Q: What chemical problem does this site on the DUF2489 domain-containing protein from Pseudomonadota pose?

A: Its helices mix hydrophobic patches with acidic and basic side chains, so a binder must cover the greasy parts while accommodating the charges beside them. All structures and outcomes here are predicted from models of the complex, not measured.

Q: The target is: MTEPHWTTYLAALLTPTIAVFGASIAYHQWRTAQNKLKLDLFERRLSIYEAARDYLASVLTSGKTSQEAELKFLSGTRGAKWLFDDAIVQYLDNVLWHKICELGCIQSELEGLPAGEERSRNVHASADIRKWMVEQTSVLDKKFSPYLSLRH
The starting 65-residue minibinder is: GVRRIIRETITTTTIVTEIAIIIIQFADPEDEEIIEAARTIAEITTTISIIIIIAAIEEEVEEAE

A model of the two together, with the target as the first chain:
Amino acid sequence: MTEPHWTTYLAALLTPTIAVFGASIAYHQWRTAQNKLKLDLFERRLSIYEAARDYLASVLTSGKTSQEAELKFLSGTRGAKWLFDDAIVQYLDNVLWHKICELGCIQSELEGLPAGEERSRNVHASADIRKWMVEQTSVLDKKFSPYLSLRH
Amino acid sequence: GVRRIIRETITTTTIVTEIAIIIIQFADPEDEEIIEAARTIAEITTTISIIIIIAAIEEEVEEAE
Repeated sequence: MTEPHWTTYLAALLTPTIAVFGASIAYHQWRTAQNKLKLDLFERRLSIYEAARDYLASVLTSGKTSQEAELKFLSGTRGAKWLFDDAIVQYLDNVLWHKICELGCIQSELEGLPAGEERSRNVHASADIRKWMVEQTSVLDKKFSPYLSLRH
Repeated sequence: GVRRIIRETITTTTIVTEIAIIIIQFADPEDEEIIEAARTIAEITTTISIIIIIAAIEEEVEEAE
């Protein structure tokens, strides 16, 4: 099977779609900028969402976790308890953070392992966590969606 | 390469999702068709992106072996 050409075509189709949406939204944002008090709560909640999503993106693009990325995640999500319910705070502080720490441990073990069966197991374990993290981009969207709307 | 595919897919999905969040927040509540279209596009984009990235990670693992 050759390199998946269909993924390239999907990416190419999404780019012009984003440009049209971006221009439309920029116009609407300019016209609605007068509701600044409502925007403060939204911006604080969006910042928490972005910190979590940025961490996932950094791991997926680089294939590894770093102390810098981990510290940015912690500092960026610190205020979640004041802005969200306990379910989101539990997800960020325990579920996601536990996986972050687990990936860091596997990554540290890989640095010391020669080629062999134990290294292969750690490579697969790392991949499993990274696949889980891909799925968490959808989970984040669903969990944060009720809080990122001024209607609710 | 594999890493480039992952990076482009994540970038596109992030932009589409953030645009959808803004549309849903700022759209006129009477325009439910626009709100639902934005939500649907973001969900489809995310689903496709997950499939693409998982396949890329599996290819990366096979190359490492």

What does the binder candidate E18Y/A42S do?

A: E18, on binder helix 1, sits near the like charge of target E50, while A42 has no stable contact. The pair is computed to be favorable and becomes the current lead. Y18 lies against target Y49, E50 and R53, and S42 finds no partner. Trading repulsion for aromatic packing probably explains the gain, though the swaps come together.

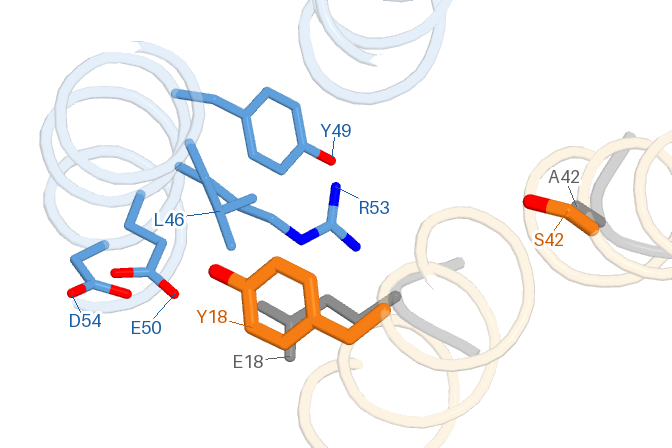
E18Y/A42S with target Y49, E50 and R53; old side chains are gray, new ones orange and target residues blue. These views use one predicted model apiece and draw its polar contacts as dashes; the text goes by what most predictions agree on, which may be fewer bonds.

Q: And I54K, on helix 2?

A: I54 rests against target K131 and V134. Computed binding goes up, and the swap stays. K54 still touches K131 and forms a salt bridge with target E135, suggesting that lysine supplies both a greasy stem and a matching charge.

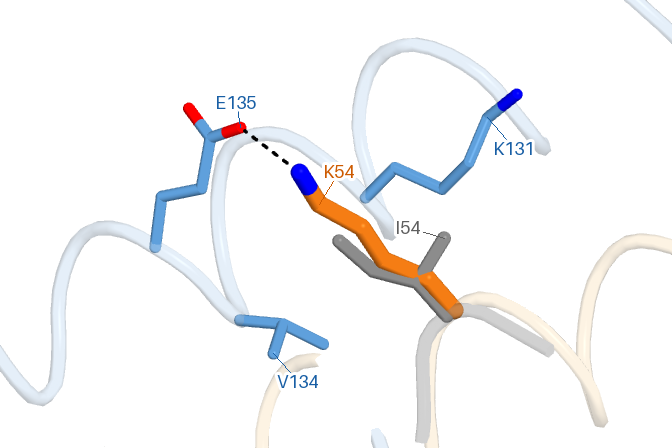
I54K beside target K131, V134 and E135.

Q: What about R7S/Y18R/I53V/E60A?

A: R7 touches target T61, Y18 the patch around target Y49, and I53 target V134, while E60 pairs with target R130. This candidate scores far below the current lead. It has no reliably modeled placement, so the cause is unresolved.

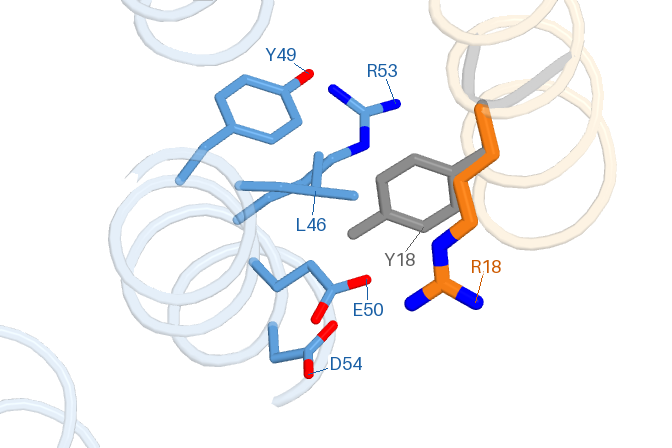
Y18R laid onto the earlier pose, near target Y49, E50 and R53.

Q: How does T14I fare?

A: T14 only grazes target R53. The swap is strongly disfavored by the calculation. I14 settles against R53, but binder Y18 loses its contact with target Y49, so the extra bulk may disturb its neighbor.

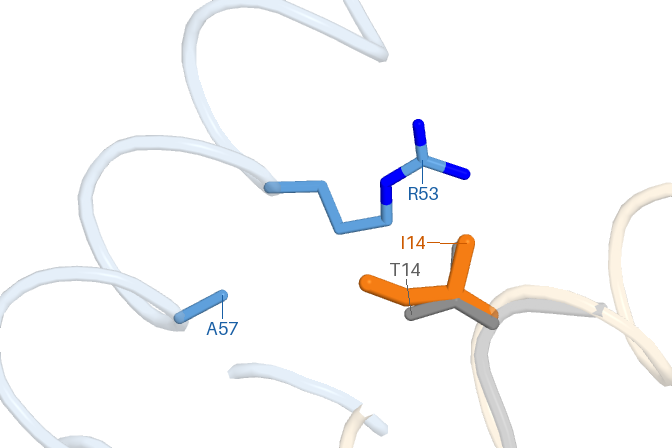
T14I near target R53 and A57, with the old binder laid onto the new pose.

Q: And I50Q/K54N/V61L/E65H?

A: I50 covers target V134 and E135, K54 bridges to that glutamate, V61 meets target V123 and H124, and E65 hydrogen-bonds to that histidine. Computed binding goes down sharply, with no dependable pose. Losing hydrophobic cover and a salt bridge together is a plausible cause.

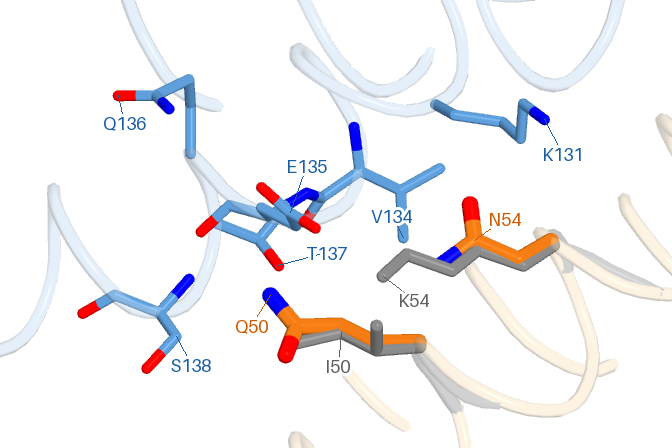
I50Q/K54N laid onto the earlier pose, near target K131, V134 and E135.

Q: What does Y18E do alone?

A: Y18 contacts target Y49, E50 and R53. Reverting it is expected to hurt. Glutamate again faces E50 without the ring's packing. Because binder S42 remains, this isolates tyrosine's advantage.

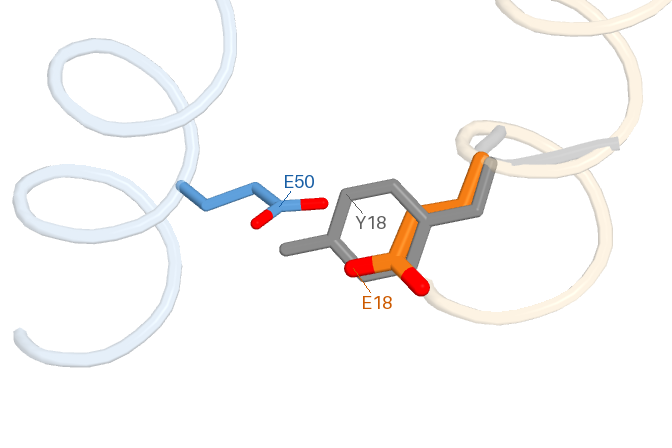
Y18E near target E50, with the old binder laid onto the new pose.

Q: What happens with V2P/I10V/R39D/E65Q?

A: V2 has no regular partner, I10 touches target A57, L60 and T61, R39 meets target R151 and H152, and E65 bonds to target H124. The set is favored by the calculation and becomes the current lead. P2 stays free, V10 keeps the packing, and Q65 keeps the hydrogen bond. D39 retains a bond to R151's backbone and adds one to H152. Elsewhere, binder R3 bonds to the target T61 backbone, Y18 bonds to target D54, and E43 reaches target H152. An acid probably suits R151 better than another arginine, but no swap is isolated.

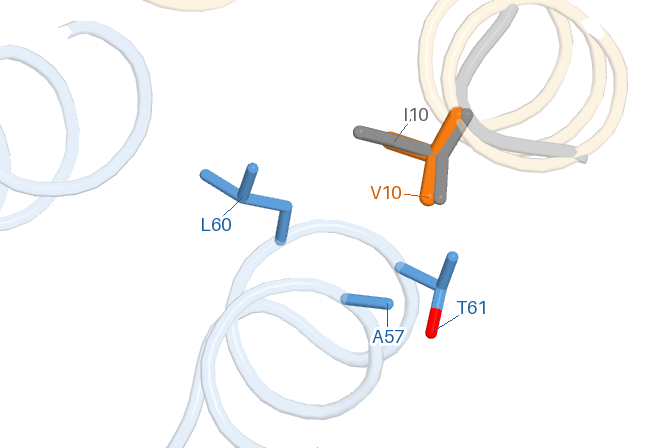
I10V near target A57, L60 and T61, with the old binder laid onto the new pose.

Q: And T14I in this background?

A: T14 now hydrogen-bonds to target R53. The swap is computed to be unfavorable. I14 merely brushes target R53 and A57, although binder Q25 gains a bond to target S149. Both attempts suggest that threonine's size and polarity fit better.

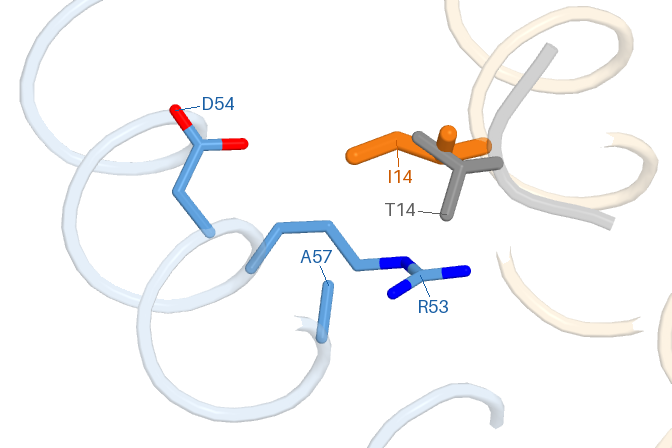
T14I beside target R53, D54 and A57.

Q: What of R3V/Y18W/Q25H/I41E?

A: R3 bonds to the target backbone at L60 and T61, Y18 engages target Y49, E50 and D54, and Q25 touches target F42. I41 has no lasting contact. The candidate scores far below the current lead and lacks a trustworthy pose, leaving the responsible swap unknown.

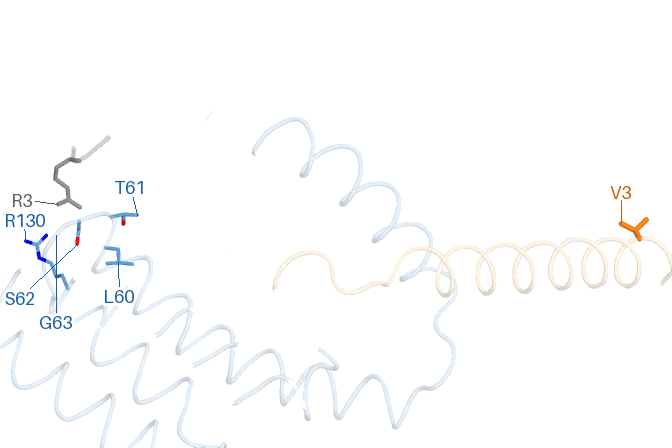
R3V laid onto the earlier pose, near target L60, T61 and R130.

Q: How about I52M/V61L/Q65N?

A: I52 has no consistent partner here, V61 meets target V123 and H124, and Q65 bonds to that histidine. Computed binding goes down. M52 gains nothing, L61 adds target A127, N65 loses the bond, and binder I24 slips off target L150. Those losses may outweigh the added packing.

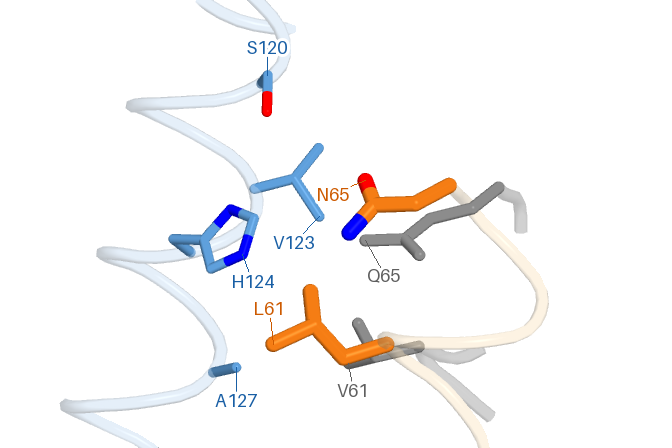
V61L/Q65N with target S120, V123, H124 and A127.

Q: And R3A/I19L/E58D/E60Q?

A: R3 bonds to target backbone but lies near positive target R130, and I19 is unengaged. E58 and E60 pair with target K131 and R130, respectively. The candidate scores about level with the current lead, which stays. A3 and L19 lack stable contacts, D58 keeps its bridge, and Q60 hydrogen-bonds to R130. Relief of repulsion may offset the lost bonds.

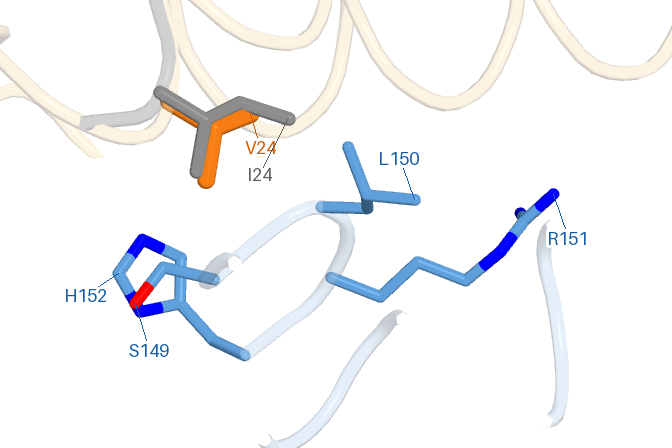
I24V is discussed separately.



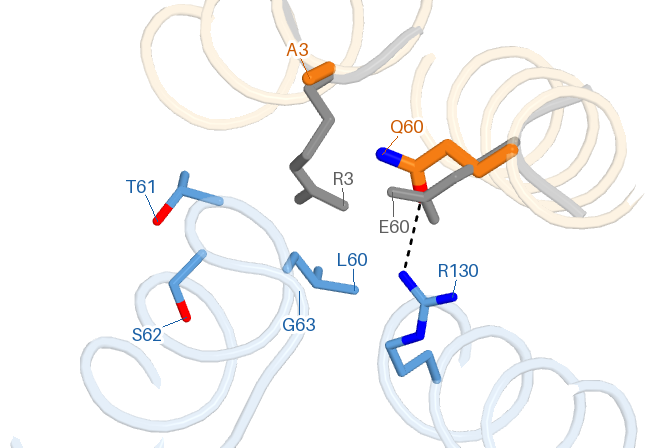
R3A/E60Q with target L60, T61 and R130.

Q: What does F26Y change?

A: F26 lies against target W30 and L39. Computed binding is essentially unchanged, and F26 stays. Y26 keeps only the L39 contact, so its hydroxyl appears to offer no net benefit.

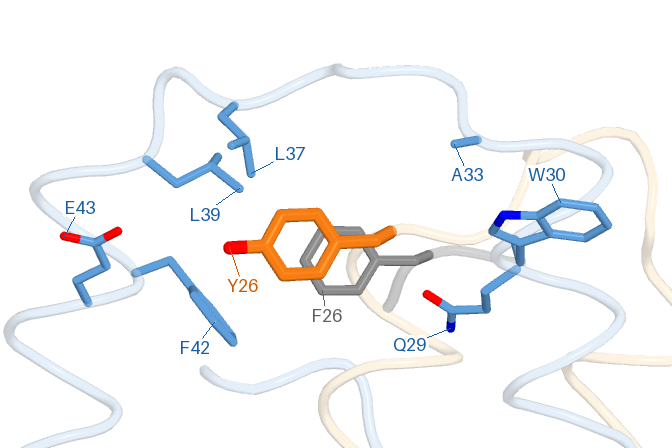
F26Y beside target W30 and L39.

Q: And T12E/I19G/I34V?

A: None of these residues holds a steady contact. The candidate scores above the current lead and replaces it. E12 just grazes target T15, while G19 and V34 remain unengaged. Binder R3 loses both its bond to target T61 and its proximity to target R130. The contacts do not clearly explain the gain.

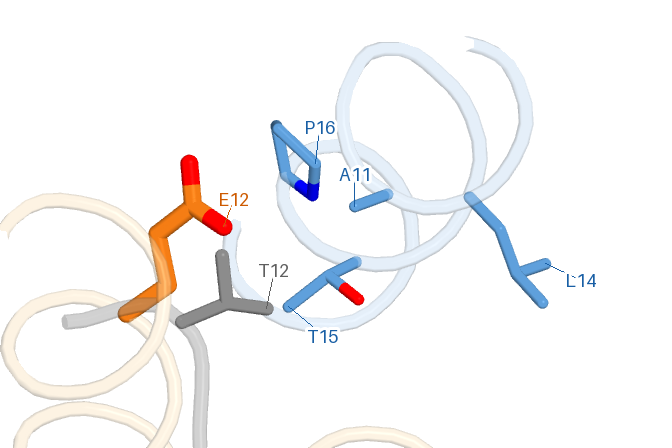
T12E near target A11, L14 and T15.

Q: What about D31E/I41M/E58L/E59D?

A: D31 and I41 lack regular partners, E58 bridges to target K131, and E59 skims target M1. The set is expected to hurt greatly, and no reliable pose emerges. Leucine cannot form that bridge, which may contribute.

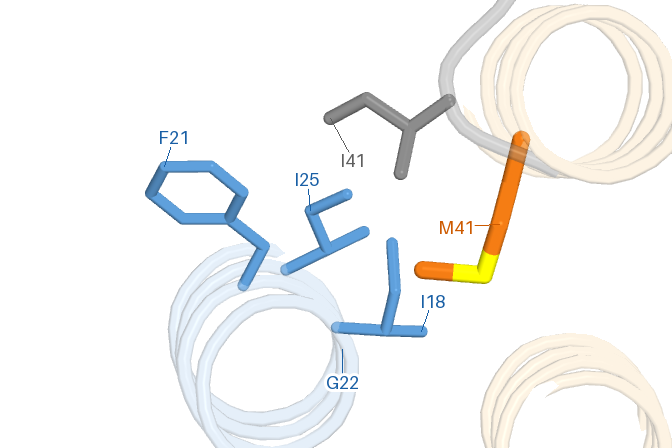
I41M near target I18, F21 and I25.

Q: How does T14S/E43D/I57M do?

A: T14 bonds to target R53, E43 touches target H152, and I57 sits among target A127, R130 and K131. Computed binding goes down steeply. S14 loses the bond, D43 bridges to target R151, and M57 trades A127 for target V134. Binder D39 loses its hydrogen bonds, and K54 its packing against target K131. The scattered losses probably outweigh the new bridge.

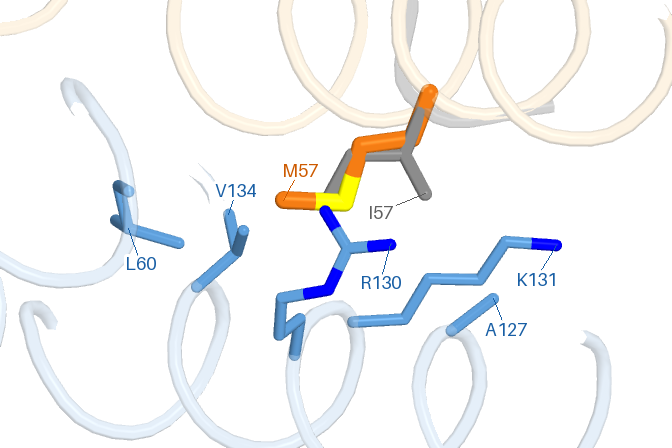
I57M among target A127, R130, K131 and V134.

Q: And R3E/I6E/E32D?

A: R3 bonds to the target S62 backbone, I6 covers target L60, and E32 pairs with target R151. This is computed to be highly unfavorable, with no credible placement. Putting charge against a leucine is one possible reason.

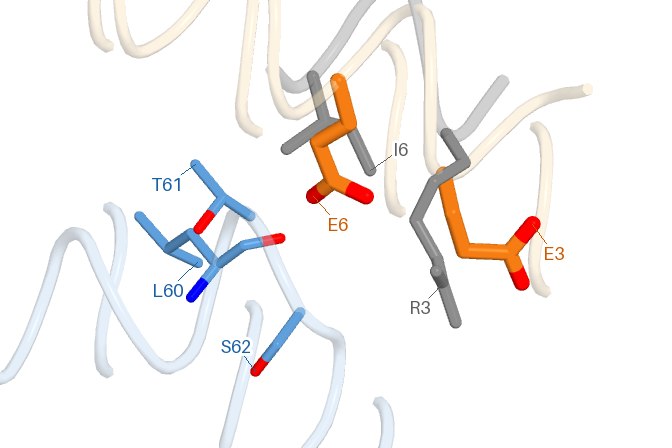
R3E/I6E laid onto the earlier pose, near target L60, T61 and S62.

Q: Which design comes out best?

A: The one carrying E18Y/A42S, I54K, V2P/I10V/R39D/E65Q and T12E/I19G/I34V scores far above the start and has a confidently modeled interface. Its sequence is: GPRRIIRETVTETTIVTYGAIIIIQFADPEDEEVIEAADTISEITTTISIIIIKAAIEEEVEEAQ

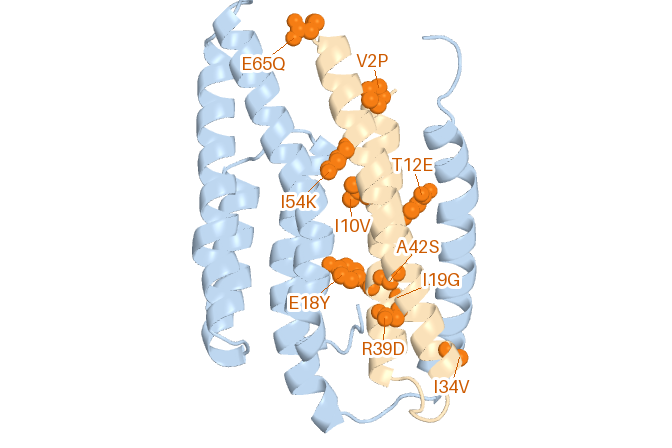
The final complex, with the target pale blue, the binder pale orange and changed side chains as orange spheres.

Q: What does this target want from a binder?

A: The predictions favor hydrophobic packing bordered by matched polar groups. On helix 1, that means aliphatic I6 and V10 against target L60, I21 against target F42 and Y49, threonine at 14 bonding to target R53, and tyrosine at 18 reaching target Y49 and D54.

On helix 2, they favor hydrophobic I50, I53, I57 and V61 along the target stretch from V123 to E135, lysine at 54 opposite target E135, and acids at 32, 39 and 58 facing target R151 or K131. Many of these assignments rest on contacts or grouped swaps.

The clearest things to avoid are glutamate at 18 and isoleucine at 14. Combinations that put polar groups at binder positions 6 or 50 are also strongly disfavored.